The target is the flagellar biosynthesis regulator FlhF, a bacterial protein; the sequence used here may be only one domain of it. The binder is a nanobody of 124 residues.

Target sequence: MFNNPLKAYQAVESATLDGRALEASLLIKSAARMAAVQQNWDAPEREAMLDESLRYNLRLWTVFQAEMANKDNPIPAEIKRNLLSLSAFVDKRTFEAISYPEPAKLDILIAINRNIAAGLQPVSNSAVAP

Starting nanobody: QVQLQESGGGLVQTGGSLRLSCKASGRTSSINSMAWSRQAPGKQREFVASILLGNGITYYSGSVKGRFTVSRDNAKETVYLQMNDLKPEDSAVYYCAARAVYSSGGELVVEFYWGRGTQVTVSS

Predicted structure:
């Protein structure tokens, strides 16, 4: 059982915290890494930073793809379908960004991560900062 | 660890069809998705189509949607690009790409692999 690396990874992520809260924090971290690449597009290490940030983001979305394909997952089918479509888009945009890097290509990846993360956290109105 | 070999390119007249193949070899069980991109002389490389191998979800660029179809043959470890109603603006070198995911030391590792490309030329 625990010699299956994907299952072990998923078990640790889900069992140690509310999986949704942990997933949200990782999505925010990934968005921040991609935004840092955008803000440092002319840096000499930009190519390596871009590659690292996109690989990190794809690791997260690969886990989400596996969770959404798991029929024992209690998430409503419509939400699973939408998240799978988003994961396919994330995959597609990543191929585009690697094929011809432009900082604007990261905009939608950053936005997707932030929006999904907000939906995974307990609802709080934006009145936290009145 | 993954090698990609494109084939099926060539010369075809406007309105014609071609089927490109991308055969994967090596650590192919680790491949999560495959994609096609293309580059014409003097133009930037552009995304054409992709497929997630776990669930079969596909994406197409707007310029090829409705004319091109990406598909997979699991037994041959091959992804295809069926190109119908070809236009001169489809002339390019077509590249296959793969994204692999595997576990190393308890962590997921993502790797990208690229083919060498195959030329498609559509004559008027």
């Amino acid at each position: 059982m625990f010699n299956n690396p994907l299952k072990a990874y998923q078990a640790v992520e889900s069992a140690t915290l509310d999986g949704r809260a942990l997933e949200a924090s990782l999505l925010i971290k990934s968005a921040a890494r991609m935004a840092a690449v955008q803000q440092n597009w002319d840096a000499p290490e930009r190519e390596a930073m871009l590659d690292e940030s996109l690989r990190y983001n794809l690791r997260l979305w690969t886990v989400f793809q596996a969770e959404m394909a798991n029929k024992d997952n209690p998430i409503p089918a419509e939400i699973k379908r939408n998240l799978l479509s988003l994961s396919a888009f994330v995959d597609k945009r990543t191929f585009e960004a690697i094929s011809y890097p432009e900082p604007a290509k990261l905009d939608i990846l950053i936005a997707i991560n932030r929006n999904i993360a907000a939906g995974l956290q307990p609802v709080s109105n934006s009145a936290v900062a009145p | 660890q993954v090698q990609l070999q494109e084939s099926g390119g060539g010369l075809v007249q406007t309105g014609g069809s071609l089927r490109l193949s991308c055969k994967a070899s090596g650590r192919t069980s680790s491949i999560n998705s495959m994609a096609w991109s293309r580059q014409a002389p003097g133009k930037q490389r552009e995304f054409v189509a992709s497929i997630l191998l776990g669930n079969g979800i596909t994406y197409y660029s707007g310029s090829v949607k409705g004319r091109f179809t990406v598909s997979r043959d699991n037994a041959k470890e091959t992804v295809y690009l069926q190109m119908n109603d070809l236009k001169p603006e489809d002339s390019a070198v077509y590249y296959c790409a793969a994204r692999a995911v595997y576990s190393s030391g308890g962590e997921l590792v993502v790797e990208f692999y690229w083919g060498r490309g195959t030329q498609v030329t559509v004559s008027s």

Numbering runs sequentially along each chain, so the nanobody positions don't follow the usual antibody schemes. Every structure and every verdict on this page comes from computation; nobody has measured any of it in the lab.

The site lies mostly on target helices and mixes three kinds of surface. R55 and R59 make one side basic. L58, A88, F95 and I98 offer greasy contact. D91 is an acidic spot, with K92 next to it in sequence. In the starting model, the binder's CDR3 covers the basic side: E111 and E107 form salt bridges with R55 and R59, and F112 packs among R55, L58, T94, F95 and I98. D91 takes an H-bond from S33 in CDR1 and a salt bridge from R99 in CDR3. CDR2 lies over A88 and its neighbors through L52, I57 and Y59.

Each round makes one or two swaps in the reference, the best design so far, and compares the result with it.

## Round 1: V110→A + E111→L

Both swaps are in CDR3. The new design ranks lower, so the starting design stays the reference. In the reference, V110 packs on target residues R55, L58 and R59, and E111 forms a salt bridge with R55. A110 keeps only the backbone H-bond to R55, and L111 hardly reaches that arginine. A likely reason is that a neutral leucine can't pair with a positive charge as glutamate does, though the smaller side chain at 110 may also contribute.

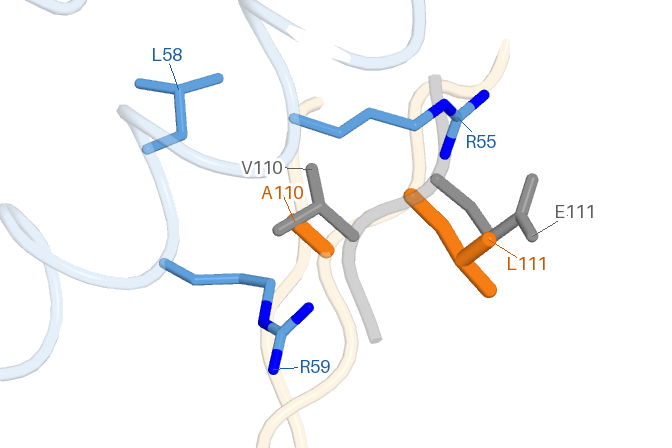
V110→A + E111→L near target residues R55, L58 and R59, with old side chains gray, new ones orange and the target's residues blue. Dashes in these pictures mark polar contacts in a single prediction; the text goes by what most predictions agree on, which may be fewer bonds.

## Round 2: S103→T

This swap is also in CDR3. It ranks level with the reference, which stays. Neither S103 nor T103 holds a steady contact with the target, which fits the flat result. The model does lose the salt bridge between the binder's E107 and the target's R59, with no visible penalty in the ranking.

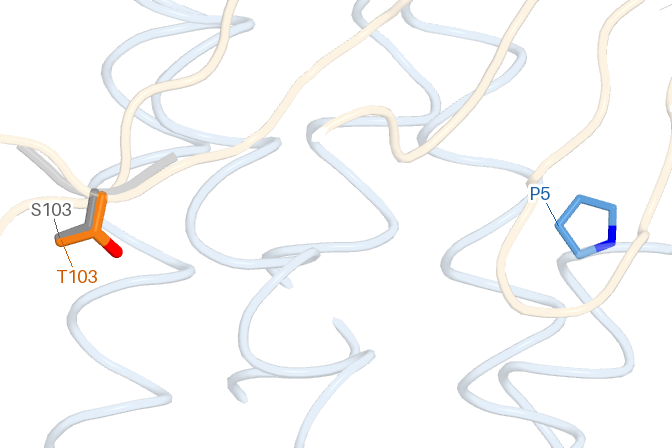
S103→T in CDR3, with target residue P5 drawn.

## Round 3: S103→G

The same position now loses its side chain altogether. Predicted binding is essentially unchanged, and the reference stays. G103 makes no steady target contact either, while L108, elsewhere in CDR3, now packs on T62. With threonine and glycine both ranking level with serine, the side chain here seems to matter little.

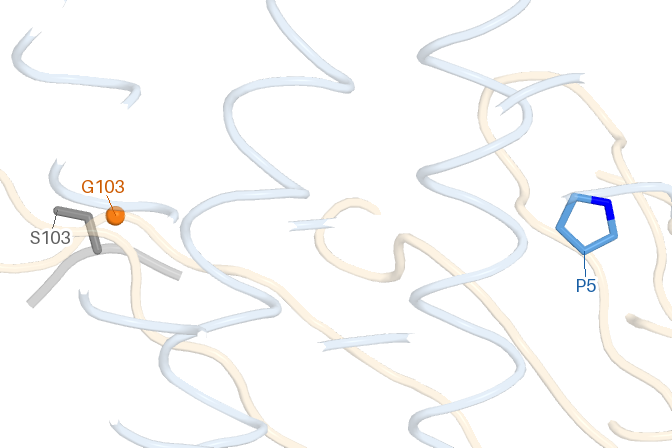
S103→G in CDR3, with target residue P5 drawn.

## Round 4: L52→V + Y59→Q

Both swaps are in CDR2. The pair is predicted to improve binding and becomes the reference. The contacts don't explain why. L52 packs on Q65, A88 and D91, whereas V52 keeps only A88. Y59 loses its H-bond to the backbone of S85, though Q59 still packs on A88, F89 and K92. The pose also shifts: L108 now packs on R59, while the E107 salt bridge with R59 and the F112 contact with T94 disappear. Because the swaps came together, neither can be credited alone.

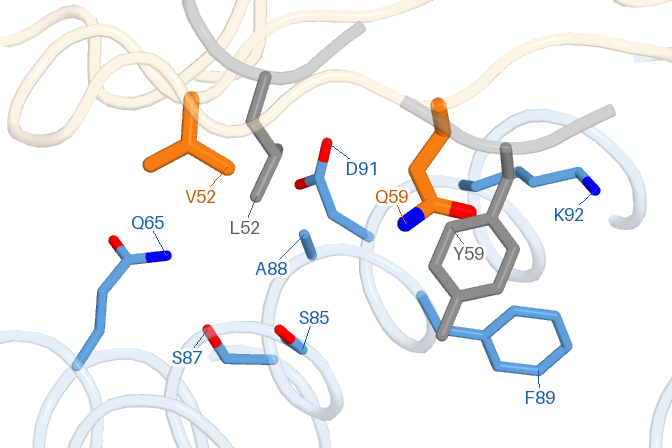
L52→V + Y59→Q in CDR2, facing target residues Q65, A88, F89, D91 and K92.

## Round 5: A97→Y + G106→Q

Both swaps are in CDR3. This design is a far poorer predicted binder, and the reference stays. A97 is a small residue packed against the target's F95, while G106 makes only a faint contact with A15. The new model is too uncertain to show where Y97 and Q106 go. One possible reason is size, since tyrosine needs much more room than alanine beside F95, but the G106 swap may share the blame.

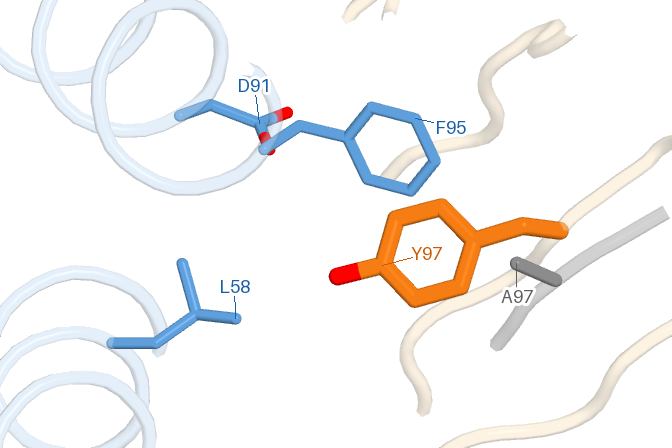
A97→Y in CDR3, near target residues L58, D91 and F95.

## Round 6: V52→R + R99→Y

One swap is in CDR2, the other in CDR3. Together they rank higher than the reference and replace it. V52 packs only on A88. R52 forms a salt bridge with D91 and H-bonds to Q65 and S87. R99 had its own salt bridge with D91 and an H-bond to T62; Y99 instead H-bonds to D91 and packs on L58, D91 and F95. The likely gain is that D91 keeps a positive partner, now from CDR2, while an aromatic ring joins the greasy surface at L58 and F95. The round doesn't separate the two swaps.

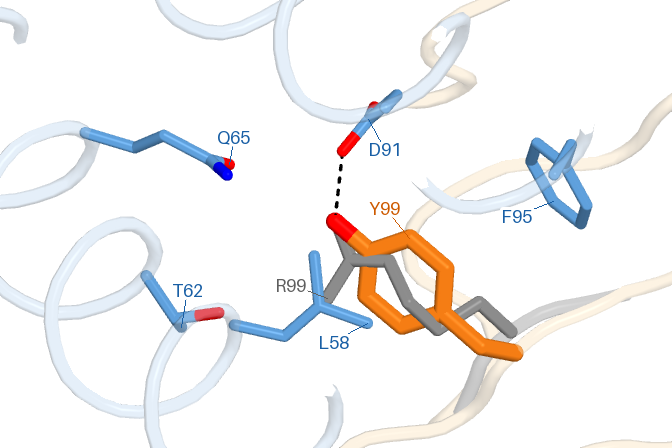
R99→Y in CDR3, near target residues L58, T62, Q65, D91 and F95.

## Round 7: S33→K + S50→T

These swaps fall in CDR1 and CDR2. The result is predicted to diminish binding severely, and the reference stays. S33 H-bonds to D91 and packs on F95, and S50 also packs on F95. The new model gives no reliable placement for K33 or T50. Lysine's positive charge should suit D91, so charge doesn't account for the drop; the extra bulk of both side chains might.

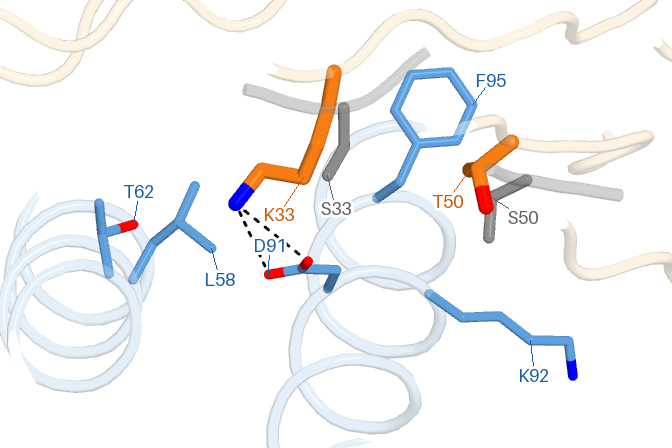
S33→K + S50→T, near target residues L58, T62, D91, K92 and F95.

## Round 8: N32→S

This is a single swap in CDR1. It is a better predicted binder and becomes the reference. N32 H-bonds to the target's Q65, whereas S32 has no steady contact with the target. An H-bond is lost and the ranking still rises, so the contacts offer no explanation.

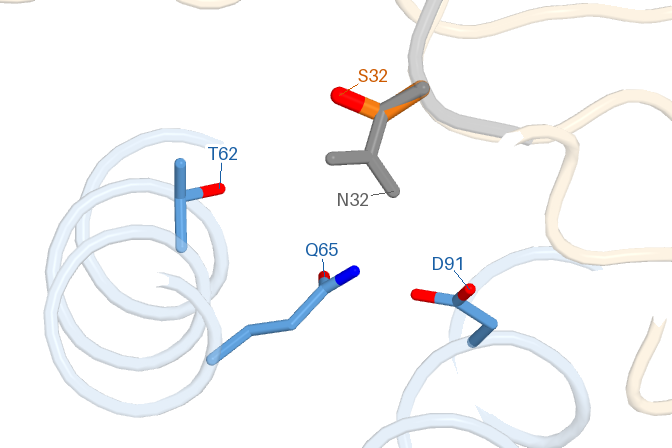
N32→S in CDR1, near target residues T62, Q65 and D91.

## Round 9: Q59→S

CDR2 position 59 changes again, this time alone. The ranking barely moves, and the reference stays. Q59 packs on A88, F89 and K92; the shorter S59 keeps only K92. The lost contacts with A88 and F89 seem to contribute little.

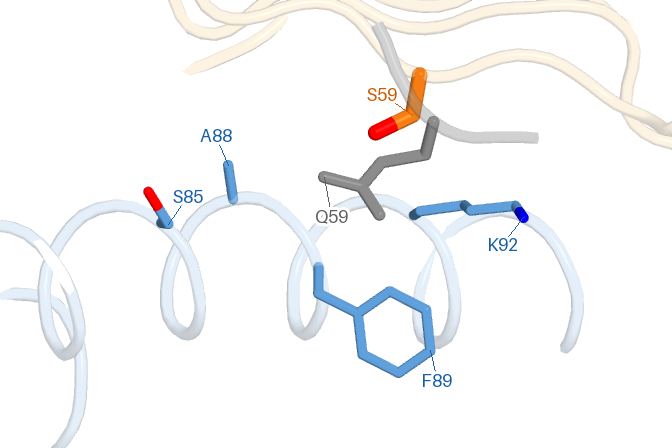
Q59→S in CDR2, near target residues S85, A88, F89 and K92.

## Round 10: V101→A

This swap trims a CDR3 side chain. The design ranks on a par with the reference, which stays. V101 packs on the target's T62, and A101 makes only slight contact there. That small greasy contact appears dispensable.

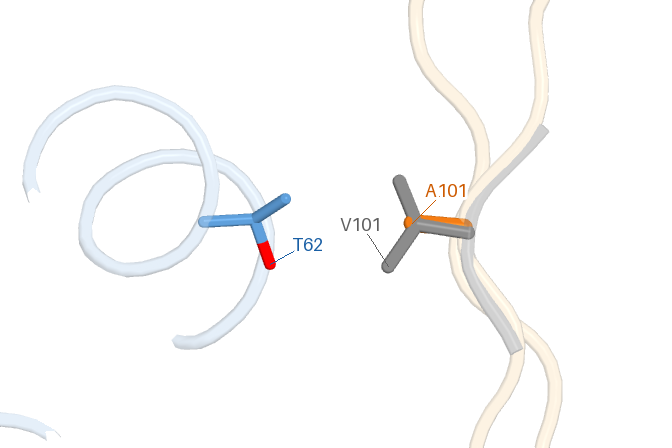
V101→A in CDR3, near target residue T62.

## Round 11: M34→Y + V110→D

One swap is in CDR1, the other in CDR3. The pair is predicted to impair binding strongly, and the reference stays. On paper, D110 looks well placed: it gains salt bridges with R55 and R59 and keeps the backbone H-bond to R55, losing only the packing on L58. Yet elsewhere S33 loses both its H-bond to D91 and its packing on F95. M34 barely meets F95, and Y34 has no steady target contact. The bulkier tyrosine may disturb CDR1, but the round can't show which swap does the harm.

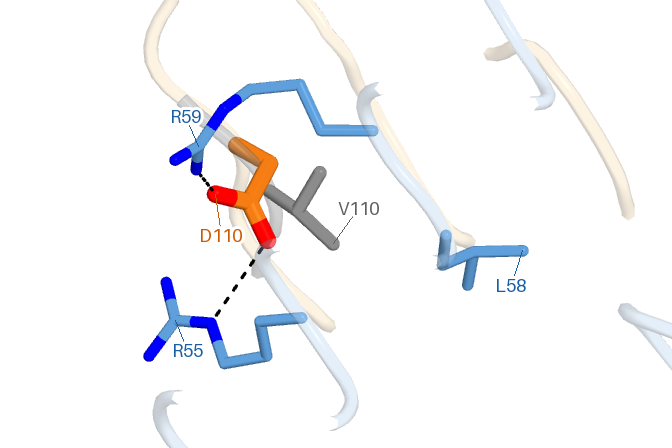
V110→D in CDR3, near target residues R55, L58 and R59.

## Round 12: S33→A + Y99→T

These swaps are in CDR1 and CDR3. The design ranks far lower, and the reference stays. S33 and Y99 each H-bond to D91, and neither A33 nor T99 does. Both new residues still pack on F95, and T99 also keeps L58. Losing polar contact with D91 is a plausible cause, along with the loss of the aromatic ring at 99.

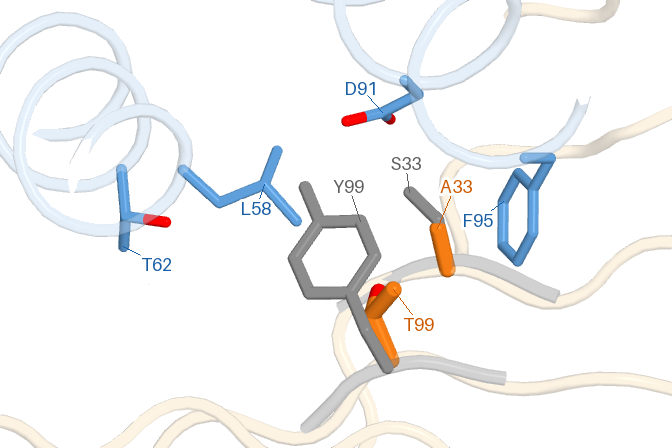
S33→A + Y99→T, near target residues L58, T62, D91 and F95.

## Round 13: S50→D + Y99→S

CDR2 and CDR3 change together here. This is a much poorer predicted binder, and the reference stays. S50 packs on F95, while Y99 packs on L58, D91 and F95 and H-bonds to D91. The new model is too uncertain to place D50 or S99. Serine has no ring to cover L58 and F95, which may explain part of the drop, but D50 also brings a negative charge.

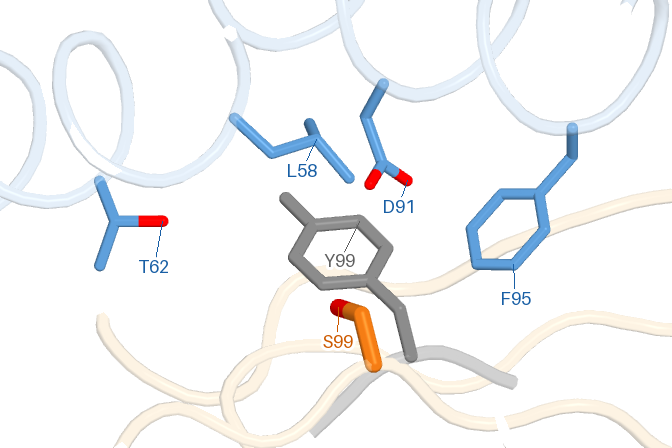
Y99→S in CDR3, near target residues L58, T62, D91 and F95.

## Round 14: S33→N + Y99→I

The same CDR1 and CDR3 positions as in round 12 take different residues. Predicted binding falls sharply, and the reference stays. N33 keeps the H-bond to D91 and the packing on F95. I99 still packs on L58 and F95 but loses D91 entirely. Grease alone at 99 therefore seems insufficient, although N33 is also larger than serine.

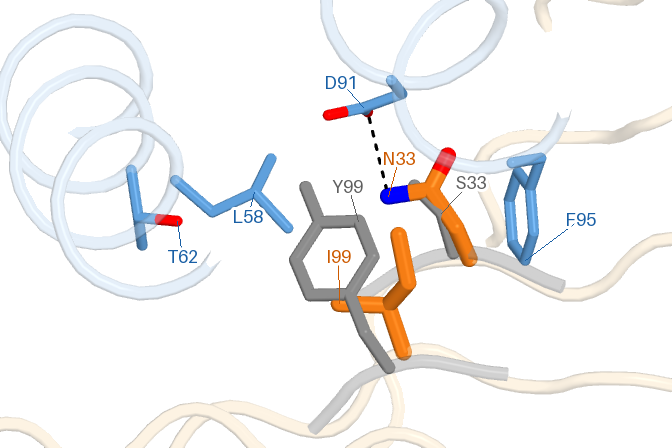
S33→N + Y99→I, near target residues L58, T62, D91 and F95.

## Round 15: F112→Y

This single CDR3 swap adds one hydroxyl group. It is predicted to impair binding badly, and the reference stays. F112 packs on R55, L58, T94 and I98; Y112 loses T94. The salt bridge between E111 and R55 goes too, as do the contacts S37 and W114 make with S99. A polar hydroxyl may sit poorly in this largely greasy spot.

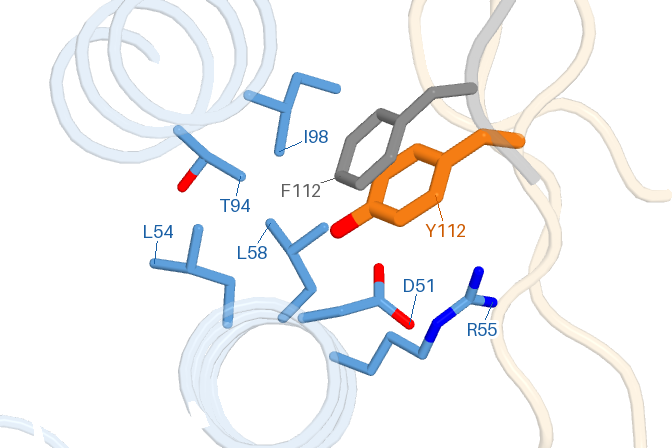
F112→Y in CDR3, near target residues D51, L54, R55, L58, T94 and I98.

## The final design

The best design is the one from round 8. It differs from the start by N32→S, L52→R, Y59→Q and R99→Y, and it ranks far higher than the start.

Final nanobody: QVQLQESGGGLVQTGGSLRLSCKASGRTSSISSMAWSRQAPGKQREFVASIRLGNGITQYSGSVKGRFTVSRDNAKETVYLQMNDLKPEDSAVYYCAAYAVYSSGGELVVEFYWGRGTQVTVSS

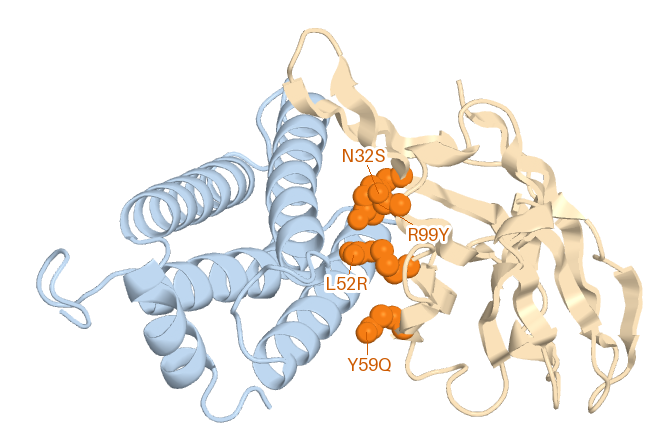
The whole final complex, with the target pale blue, the binder pale orange and the side chains that differ from the start shown as orange spheres.

## What this target wants from a binder

The predictions favor a binder that meets D91 with several partners: a positive side chain at 52, a tyrosine at 99 and a small polar serine at 33. Tyrosine at 99 also covers L58 and F95. Threonine, serine and isoleucine there all rank far lower, though always alongside a second swap.

Position 112 has the clearest single result: keep phenylalanine, and avoid even the small change to tyrosine. Next to it, glutamate at 111 suits the basic R55, and valine at 110 seems worth keeping, but both lessons come from paired swaps.

Around F95, small residues at 33, 50 and 97 look safest. Larger ones rank far lower in every round that tries them, again never alone. Positions 59, 101 and 103 tolerate change and leave room for other needs. Serine at 32 is favored for reasons the contacts don't reveal.

Counting contacts is a poor guide here: round 8 loses one and ranks higher, while round 11 gains salt bridges and ranks far lower.